Client: The target is a type III secretion system chaperone from Hyphomicrobiales: MTDLEFLTSLIAEVGTRDDDIAGVLRTSPNSWLVRFADVDVEIEHQASRDRLVFASVIGPTLAGNREAVLEALLCYGFLWRQTGGMRMALTEPGGDVLQLFDLEAARIDLATLTNVVVNMADNTRNWRVFLAAAADAGSIAAPAQAPAVDSMIRI

The starting binder is a nanobody, numbered sequentially along its chain: QVQLVESGGGPVEAGGSLRLSCAASGRTSDIALMAWFRQAPGKEREFLSVLKWRLGTASIADSVKGRFTMSRDPAKITVYLQMNGLKPEDTAVYYCAAITLKSKYVDPGEEAFNDWGQGTQVTVSS

Predicted starting complex, target first:
């Protein structure tokens, strides 16, 4: 079981390694919040599986293009190999779109933690642009970094 | 600087319900956490709940879990404490408090809350 004080020290150090991070806040014995100017990334340790779970809020879906947005979110889930397991979910029916990621806490290092948090913040911003564009245009391009050539072949 | 104003307190019979509100104003863009505390006469201040402002998720203290819930309205920059099944031992002054992120790291105890409301009295009669 990974030590919570070790995790706290490591997460606090993330705040010093990137100028875009405004601060880090411990929100409970096993949870932390990393604040960017426009995005909060929550980190929670799940003791039962010794994993870190990362979350950020993209925002609400709008009624005009909700179906198309939900389809894009589900298609993004199919790309899990390319996203490394980053995925979207609703908090509840009609709720906000939430971005999720998780990994093993054992042997976590500063470089990995920092990369995950920064990538989540960037991806949150990209998906917010996507949701705003979908509300106006009705046509949707998922914020993907790499070609999805193999995503159609496997589940 | 964030100003916090609580409302919704008052007398209530045991078993009843109240909804407290806390409206925030001032430099509200920096709010990270909003919380509810209470203090009964002659007792130390007790933590009740905390809400992560941008995420909208809340945690409730075990002592009131199942009876109290915390929520927010981002448009009004307001948090609520819904109190159900009230008991005479819930009689206290209820305070709203906020943490704003001003430094690179904060591990909040009670002293980390930098802005406090004036409090609202809740009195639960038998």
């Amino acid at each position: 079981m990974t030590d919570l004080e070790f995790l706290t020290s490591l997460i606090a150090e993330v705040g010093t390694r990137d100028d875009d991070i405004a601060g880090v806040l411990r929100t409970s014995p096993n949870s932390w919040l990393v604040r960017f100017a426009d995005v909060d990334v929550e980190i929670e340790h799940q003791a039962s599986r010794d994993r870190l779970v990362f979350a950020s809020v993209i925002g609400p879906t709008l009624a005009g293009n909700r179906e198309a947005v939900l389809e894009a979110l589900l298609c993004y889930g199919f790309l899990w190999r390319q996203t490394g397991g980053m995925r979207m979910a609703l908090t509840e029916p009609g709720g906000d779109v939430l971005q999720l990621f998780d990994l093993e806490a054992a042997r976590i290092d500063l470089a990995t933690l920092t990369n995950v948090v920064v990538n989540m913040a960037d991806n949150t911003r990209n998906w917010r642009v996507f949701l705003a564009a979908a509300a106006d245009a009705g046509s949707i391009a998922a914020p993907a970094q790499a070609p999805a050539v193999d995503s159609m072949i496997r589940i | 600087q964030v100003q916090l104003v609580e409302s919704g307190g008052g007398p209530v019979e045991a078993g009843g319900s109240l909804r407290l509100s806390c409206a925030a104003s001032g430099r509200t863009s920096d709010i990270a956490l909003m919380a509810w505390f209470r203090q009964a006469p002659g007792k130390e201040r007790e933590f009740l709940s905390v809400l992560k402002w941008r995420l909208g998720t809340a945690s409730i203290a075990d002592s009131v879990k199942g009876r109290f819930t915390m929520s927010r309205d981002p448009a009004k920059i307001t948090v609520y404490l819904q109190m159900n099944g009230l008991k005479p031992e819930d009689t206290a002054v209820y305070y709203c408090a906020a943490i704003t992120l001003k430094s690179k790291y904060v591990d909040p105890g009670e002293e980390a809350f930098n802005d406090w409301g004036q409090g609202t009295q809740v009195t639960v009669s038998s």

Where does it sit?

Consultant: All structures and binding outcomes here are computed, and none is measured. The binder's CDR3 pairs backbone to backbone with a target strand at V24 and R26. CDR1 meets target L25, T27 and R35, while CDR2 reaches the target's acidic D40 and E42.

Client: Call the best design so far the parent sequence, and compare each step with it. What does Y105F do?

Consultant: Predicted binding is about the same. This CDR3 ring still rests on target A12 and V24 and adds T8, while binder K52 leaves target L33. The hydroxyl seems dispensable.

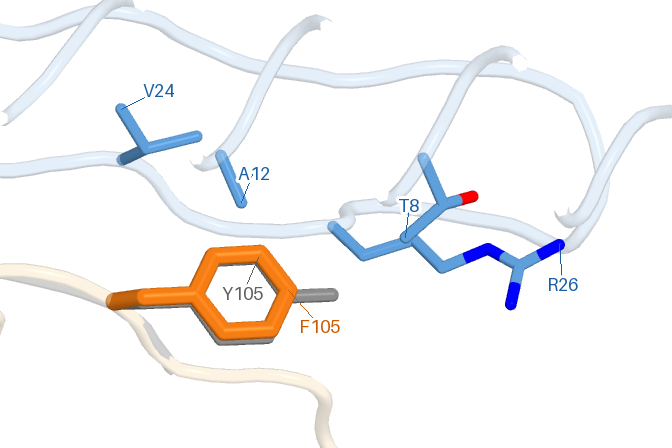
Y105F near target T8, A12, V24 and R26, with the old side chain gray, the new one orange and target residues blue. These views use one predicted model apiece and draw its polar contacts as dashes; some don't hold up in repeat predictions, and the text doesn't count them.

Client: And S29Y in CDR1?

Consultant: The predicted effect is neutral. Serine only grazes target R35, whereas tyrosine hydrogen-bonds to the backbone of target A37. Binder D107 loses its salt bridge to target R26, perhaps cancelling that gain.

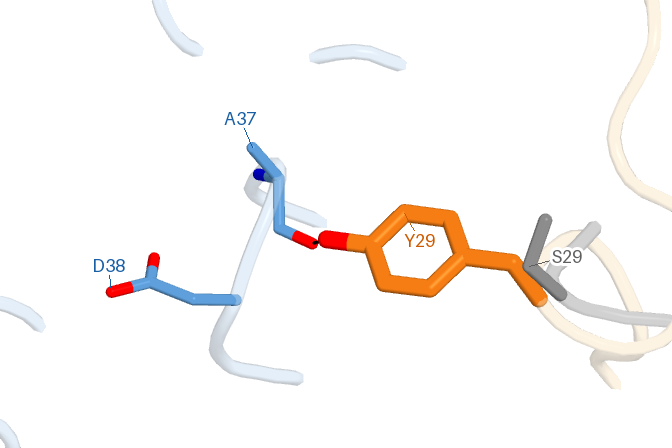
S29Y beside target A37 and D38.

Client: What about the binder's L33Y?

Consultant: It is expected to be a much weaker binder. This CDR1 leucine lies against target L25 and T27. The variant cannot be placed reliably, so crowding by the larger ring is only a guess.

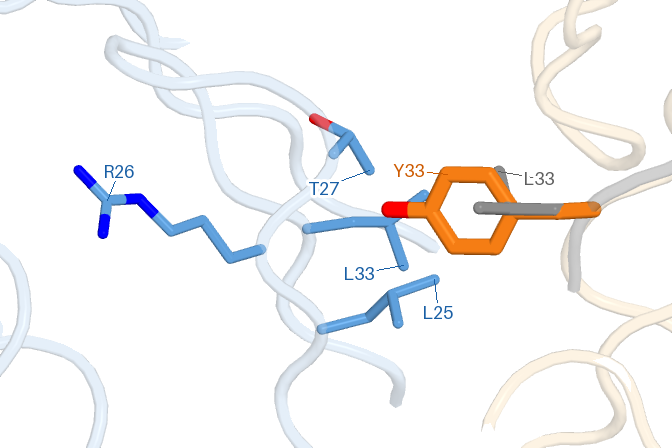
L33Y laid onto the earlier pose, with target L25, R26, T27 and L33.

Client: Next door, A32Y?

Consultant: Predicted binding is weaker. Alanine just brushes target L25 and R35. Tyrosine may not fit there, though its placement is uncertain.

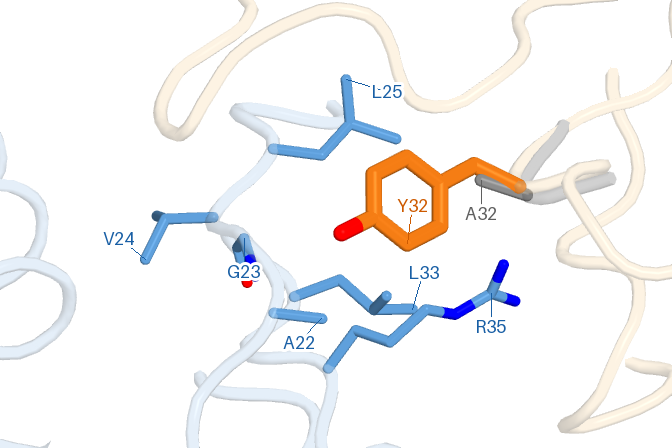
A32Y near target G23, L25, L33 and R35.

Client: How does R54E in CDR2 fare?

Consultant: The predicted effect is strongly negative. Despite lying near the positive target R35, arginine forms a salt bridge with target D40 and hydrogen-bonds to the backbone of target F36 and A37. The variant has no dependable structure, but glutamate would probably lose those bonds and repel D40.

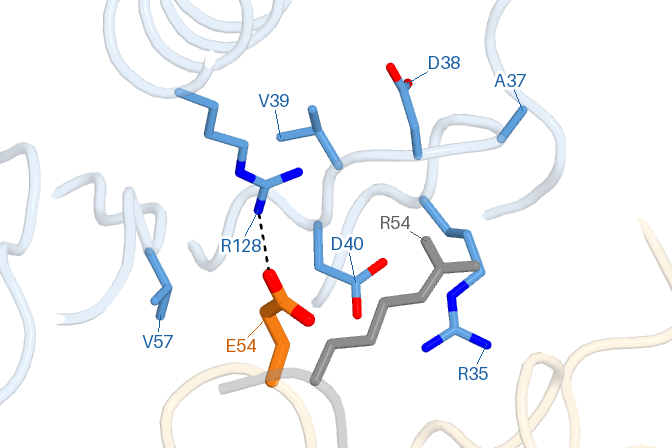
R54E with target R35, A37, D38 and D40.

Client: And S103I in CDR3?

Consultant: This is expected to be a weaker binder. Serine hardly reaches target A22 and G23, and the variant's position is unresolved, so the contacts offer no explanation.

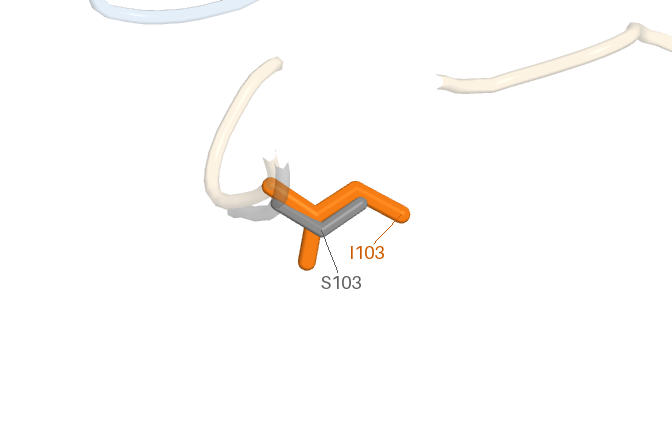
S103I, with no target residue near enough to draw.

Client: What does A32S do?

Consultant: The predicted effect is negative, again without a trustworthy pose. Since both serine and tyrosine fare worse, the spot beside target L25 and R35 may prefer something small and nonpolar.

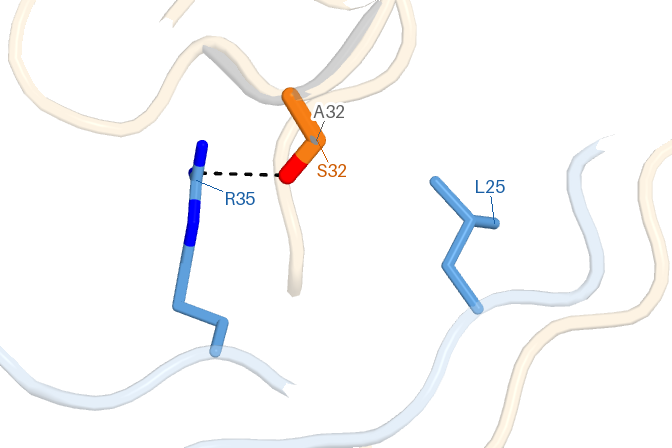
A32S beside target L25 and R35.

Client: How about Y105V?

Consultant: Predicted binding is essentially unchanged. Valine keeps target A12 but loses V24. Binder L101 gains target L25 as binder P108 leaves it, and binder K52 loses target T27 and L33. This parent sequence apparently tolerates losing the ring.

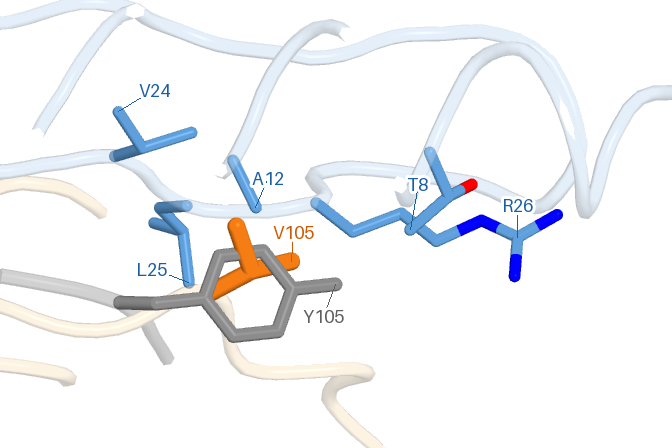
Y105V with target T8, A12, V24, L25 and R26.

Client: And its neighbor, V106A?

Consultant: There is no appreciable predicted change. Alanine gives up packing on target L25, which binder L101 picks up, and binder K52 leaves target L33. The backbone hydrogen bonds to target V24 and R26 survive, which may explain the tolerance.

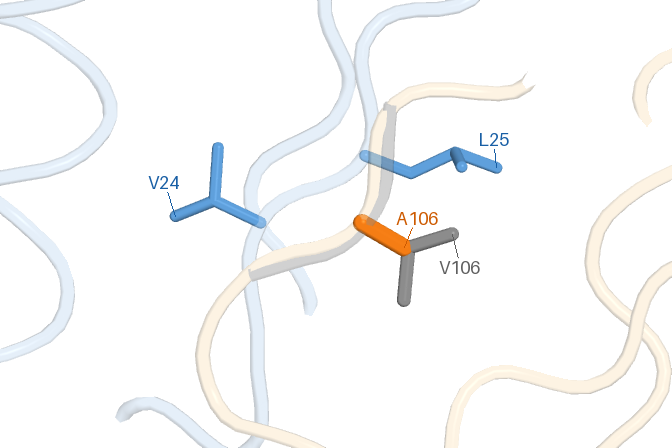
V106A beside target V24 and L25.

Client: What happens with S29Y/L101Y/K104R?

Consultant: Predicted binding is weaker. In the parent's CDR3, L101 lies on target G23 and R35, and K104 hydrogen-bonds to the backbone of target I21 and V24. The new contacts are uncertain. S29Y alone is neutral, which casts suspicion on the other mutations without separating them.

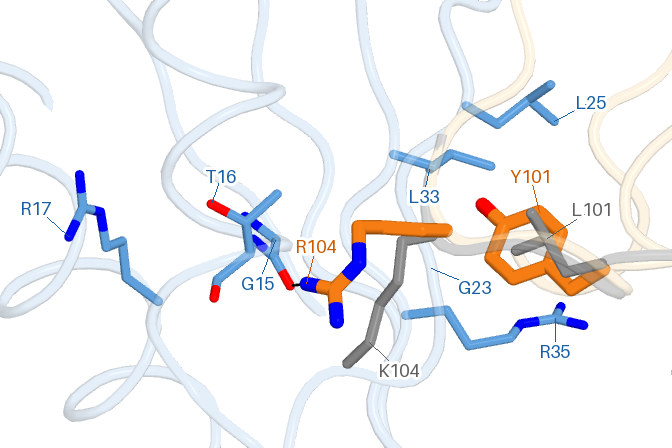
K104R and L101Y near target G15, G23, L25 and R35.

Client: And R54E/L101W/P108V?

Consultant: The variant is expected to be a far weaker binder, and its arrangement is unclear. R54E, which removes the partner of target D40, could suffice, given its effect alone. That leaves the two CDR3 mutations unjudged.

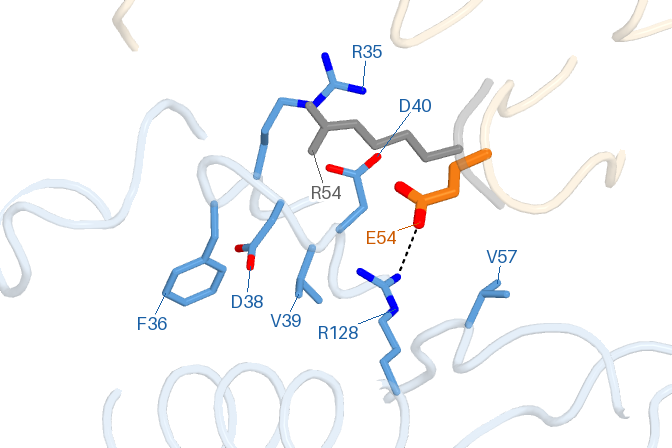
R54E from this combination, with target R35, D38 and D40.

Client: What about P108M in CDR3?

Consultant: Predicted binding is much stronger, and this becomes the parent sequence. Proline rests against target L25 and R26. Methionine instead lies on target T27 and makes a backbone hydrogen bond with target R26. Proline has no backbone NH to donate, so replacing it plausibly extends the strand pairing, though the new side chain may also contribute.

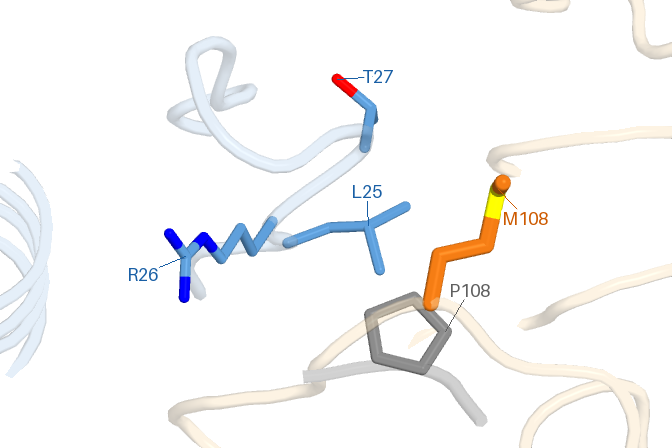
P108M with target L25, R26 and T27.

Client: How does L55F/T100G/V106N compare?

Consultant: The predicted effect is positive, and all three are carried forward. In CDR2, leucine touches target E42, S56 and V57. Phenylalanine keeps these and adds target L33, D40, A55 and L98, apparently filling a partly hydrophobic patch.

In CDR3, N106 preserves valine's contacts and adds a hydrogen bond to the backbone of target V24, while position 100 has no steady contact before or after. Binder K52 leaves target T27. No single mutation can take the credit.

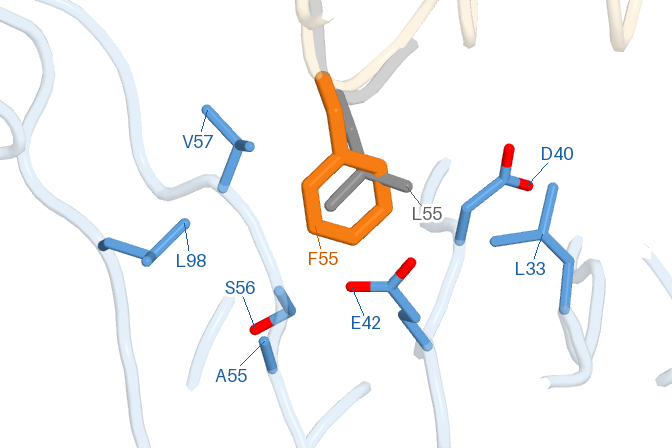
L55F among target L33, D40, E42, A55, S56, V57 and L98.

Client: What does Y105V do in this parent sequence?

Consultant: Predicted binding is now much weaker. Here tyrosine spans target T8, A12, V24 and R26, and valine retains only A12 and V24. Binder N106 loses its added hydrogen bond, and binder D107 stops packing on target R26. Binder M108 gains packing there but loses its backbone bond. The ring may now brace the strand pairing, so a mutation that is neutral in one background can be costly in another.

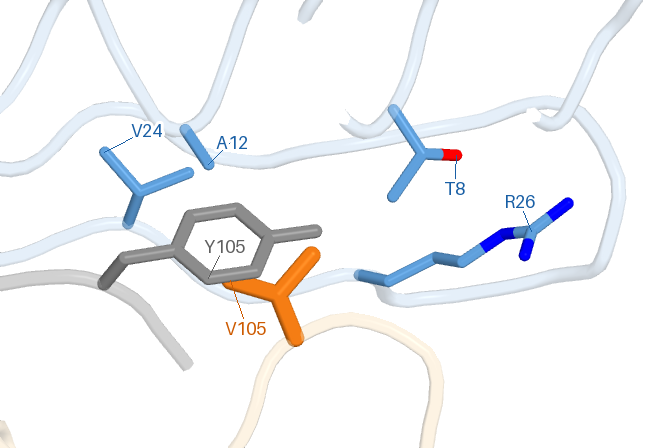
Y105V with the old binder laid onto the new pose, near target T8, A12, V24 and R26.

Client: And R54D?

Consultant: It is expected to be a weaker binder. Arginine's salt bridge and its hydrogen bonds to the backbone of target F36, A37 and V39 disappear. Aspartate puts a negative charge beside target D40, which likely repels it. Binder K52 and F55 also lose target L33.

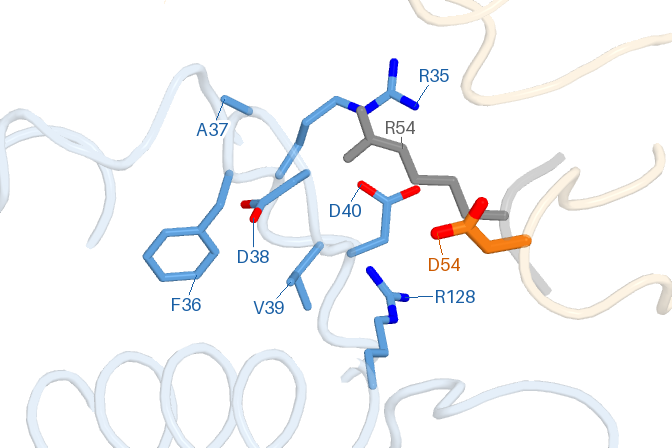
R54D near target R35, F36, A37, V39 and D40.

Client: What about L101A?

Consultant: The predicted effect is strongly negative. Leucine covers target G23 and R35, whereas alanine makes no lasting contact. Binder A32 picks up target R35, but binder K104 loses hydrogen bonds to target G15 and I21, and binder N106 loses its added bond to target V24. Leucine probably helps seat the whole loop.

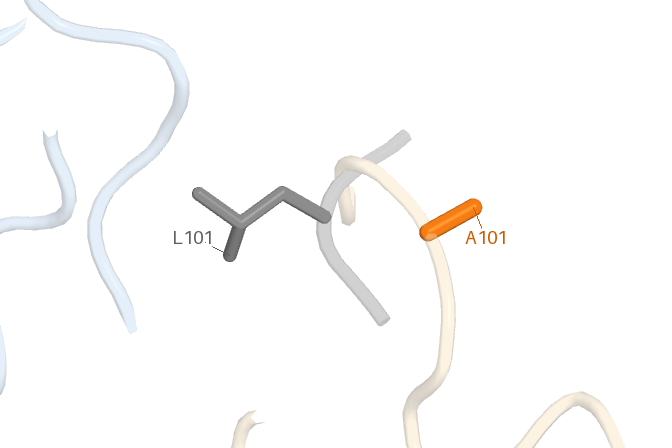
L101A with the old binder laid onto the new pose and no target residue near enough to draw.

Client: How does G109T in CDR3 fare?

Consultant: Predicted binding is stronger, and the mutation is kept. Neither residue steadily touches the target, although binder L101 gains packing on target L25. Threonine might restrict a flexible loop, but direct contacts do not explain the result.

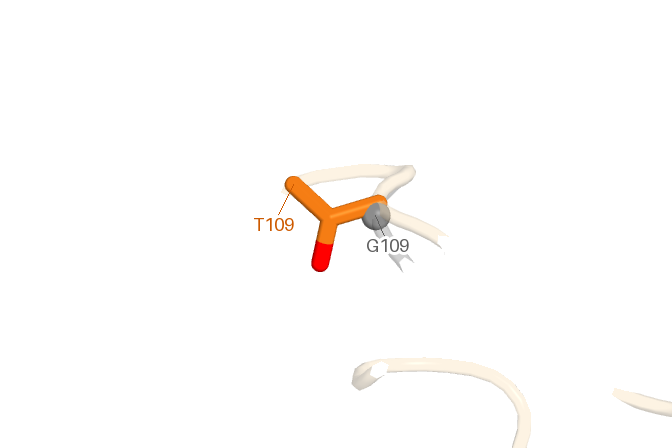
G109T, with no target residue close enough to show.

Client: And R54D in this background?

Consultant: Predicted binding is far weaker. Aspartate touches target D40, but like charges replace the salt bridge, and the hydrogen bonds to target F36 and A37 vanish. Binder A32 gains target R35, while binder L101 loses target L25. Charge mismatch again seems the likely cause.

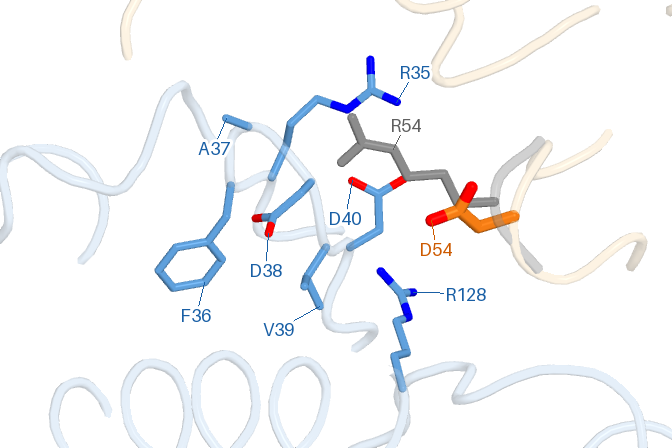
R54D with target R35, F36, A37, D38 and D40.

Client: Which design comes out best overall?

Consultant: The one carrying L55F/T100G/V106N/P108M/G109T. It has a confidently modelled interface and is expected to be a much stronger binder than the start: QVQLVESGGGPVEAGGSLRLSCAASGRTSDIALMAWFRQAPGKEREFLSVLKWRFGTASIADSVKGRFTMSRDPAKITVYLQMNGLKPEDTAVYYCAAIGLKSKYNDMTEEAFNDWGQGTQVTVSS

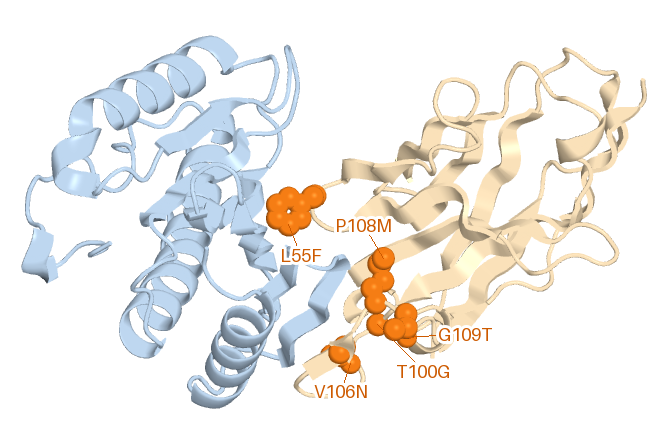
The final complex, with the target pale blue, the binder pale orange and the side chains that differ from the start as orange spheres.

Client: So what does this target want from a binder?

Consultant: The predictions favor a CDR3 that pairs with target V24 and R26 through the backbone of binder positions 104, 106 and 108, with methionine rather than proline at 108. Around that pairing, they favor leucine at 101, tyrosine at 105 and threonine at 109.

In CDR2, they favor positive K52 and R54 facing target E42 and D40. Aromatic F55 is favored too, though only as a package with the binder's G100 and N106. In CDR1, they prefer small, nonpolar A32 and aliphatic L33.

They argue against acids at binder position 54, tyrosine at 32 or 33, serine at 32, isoleucine at 103, alanine at 101 and, once the strand pairing is extended, valine at 105.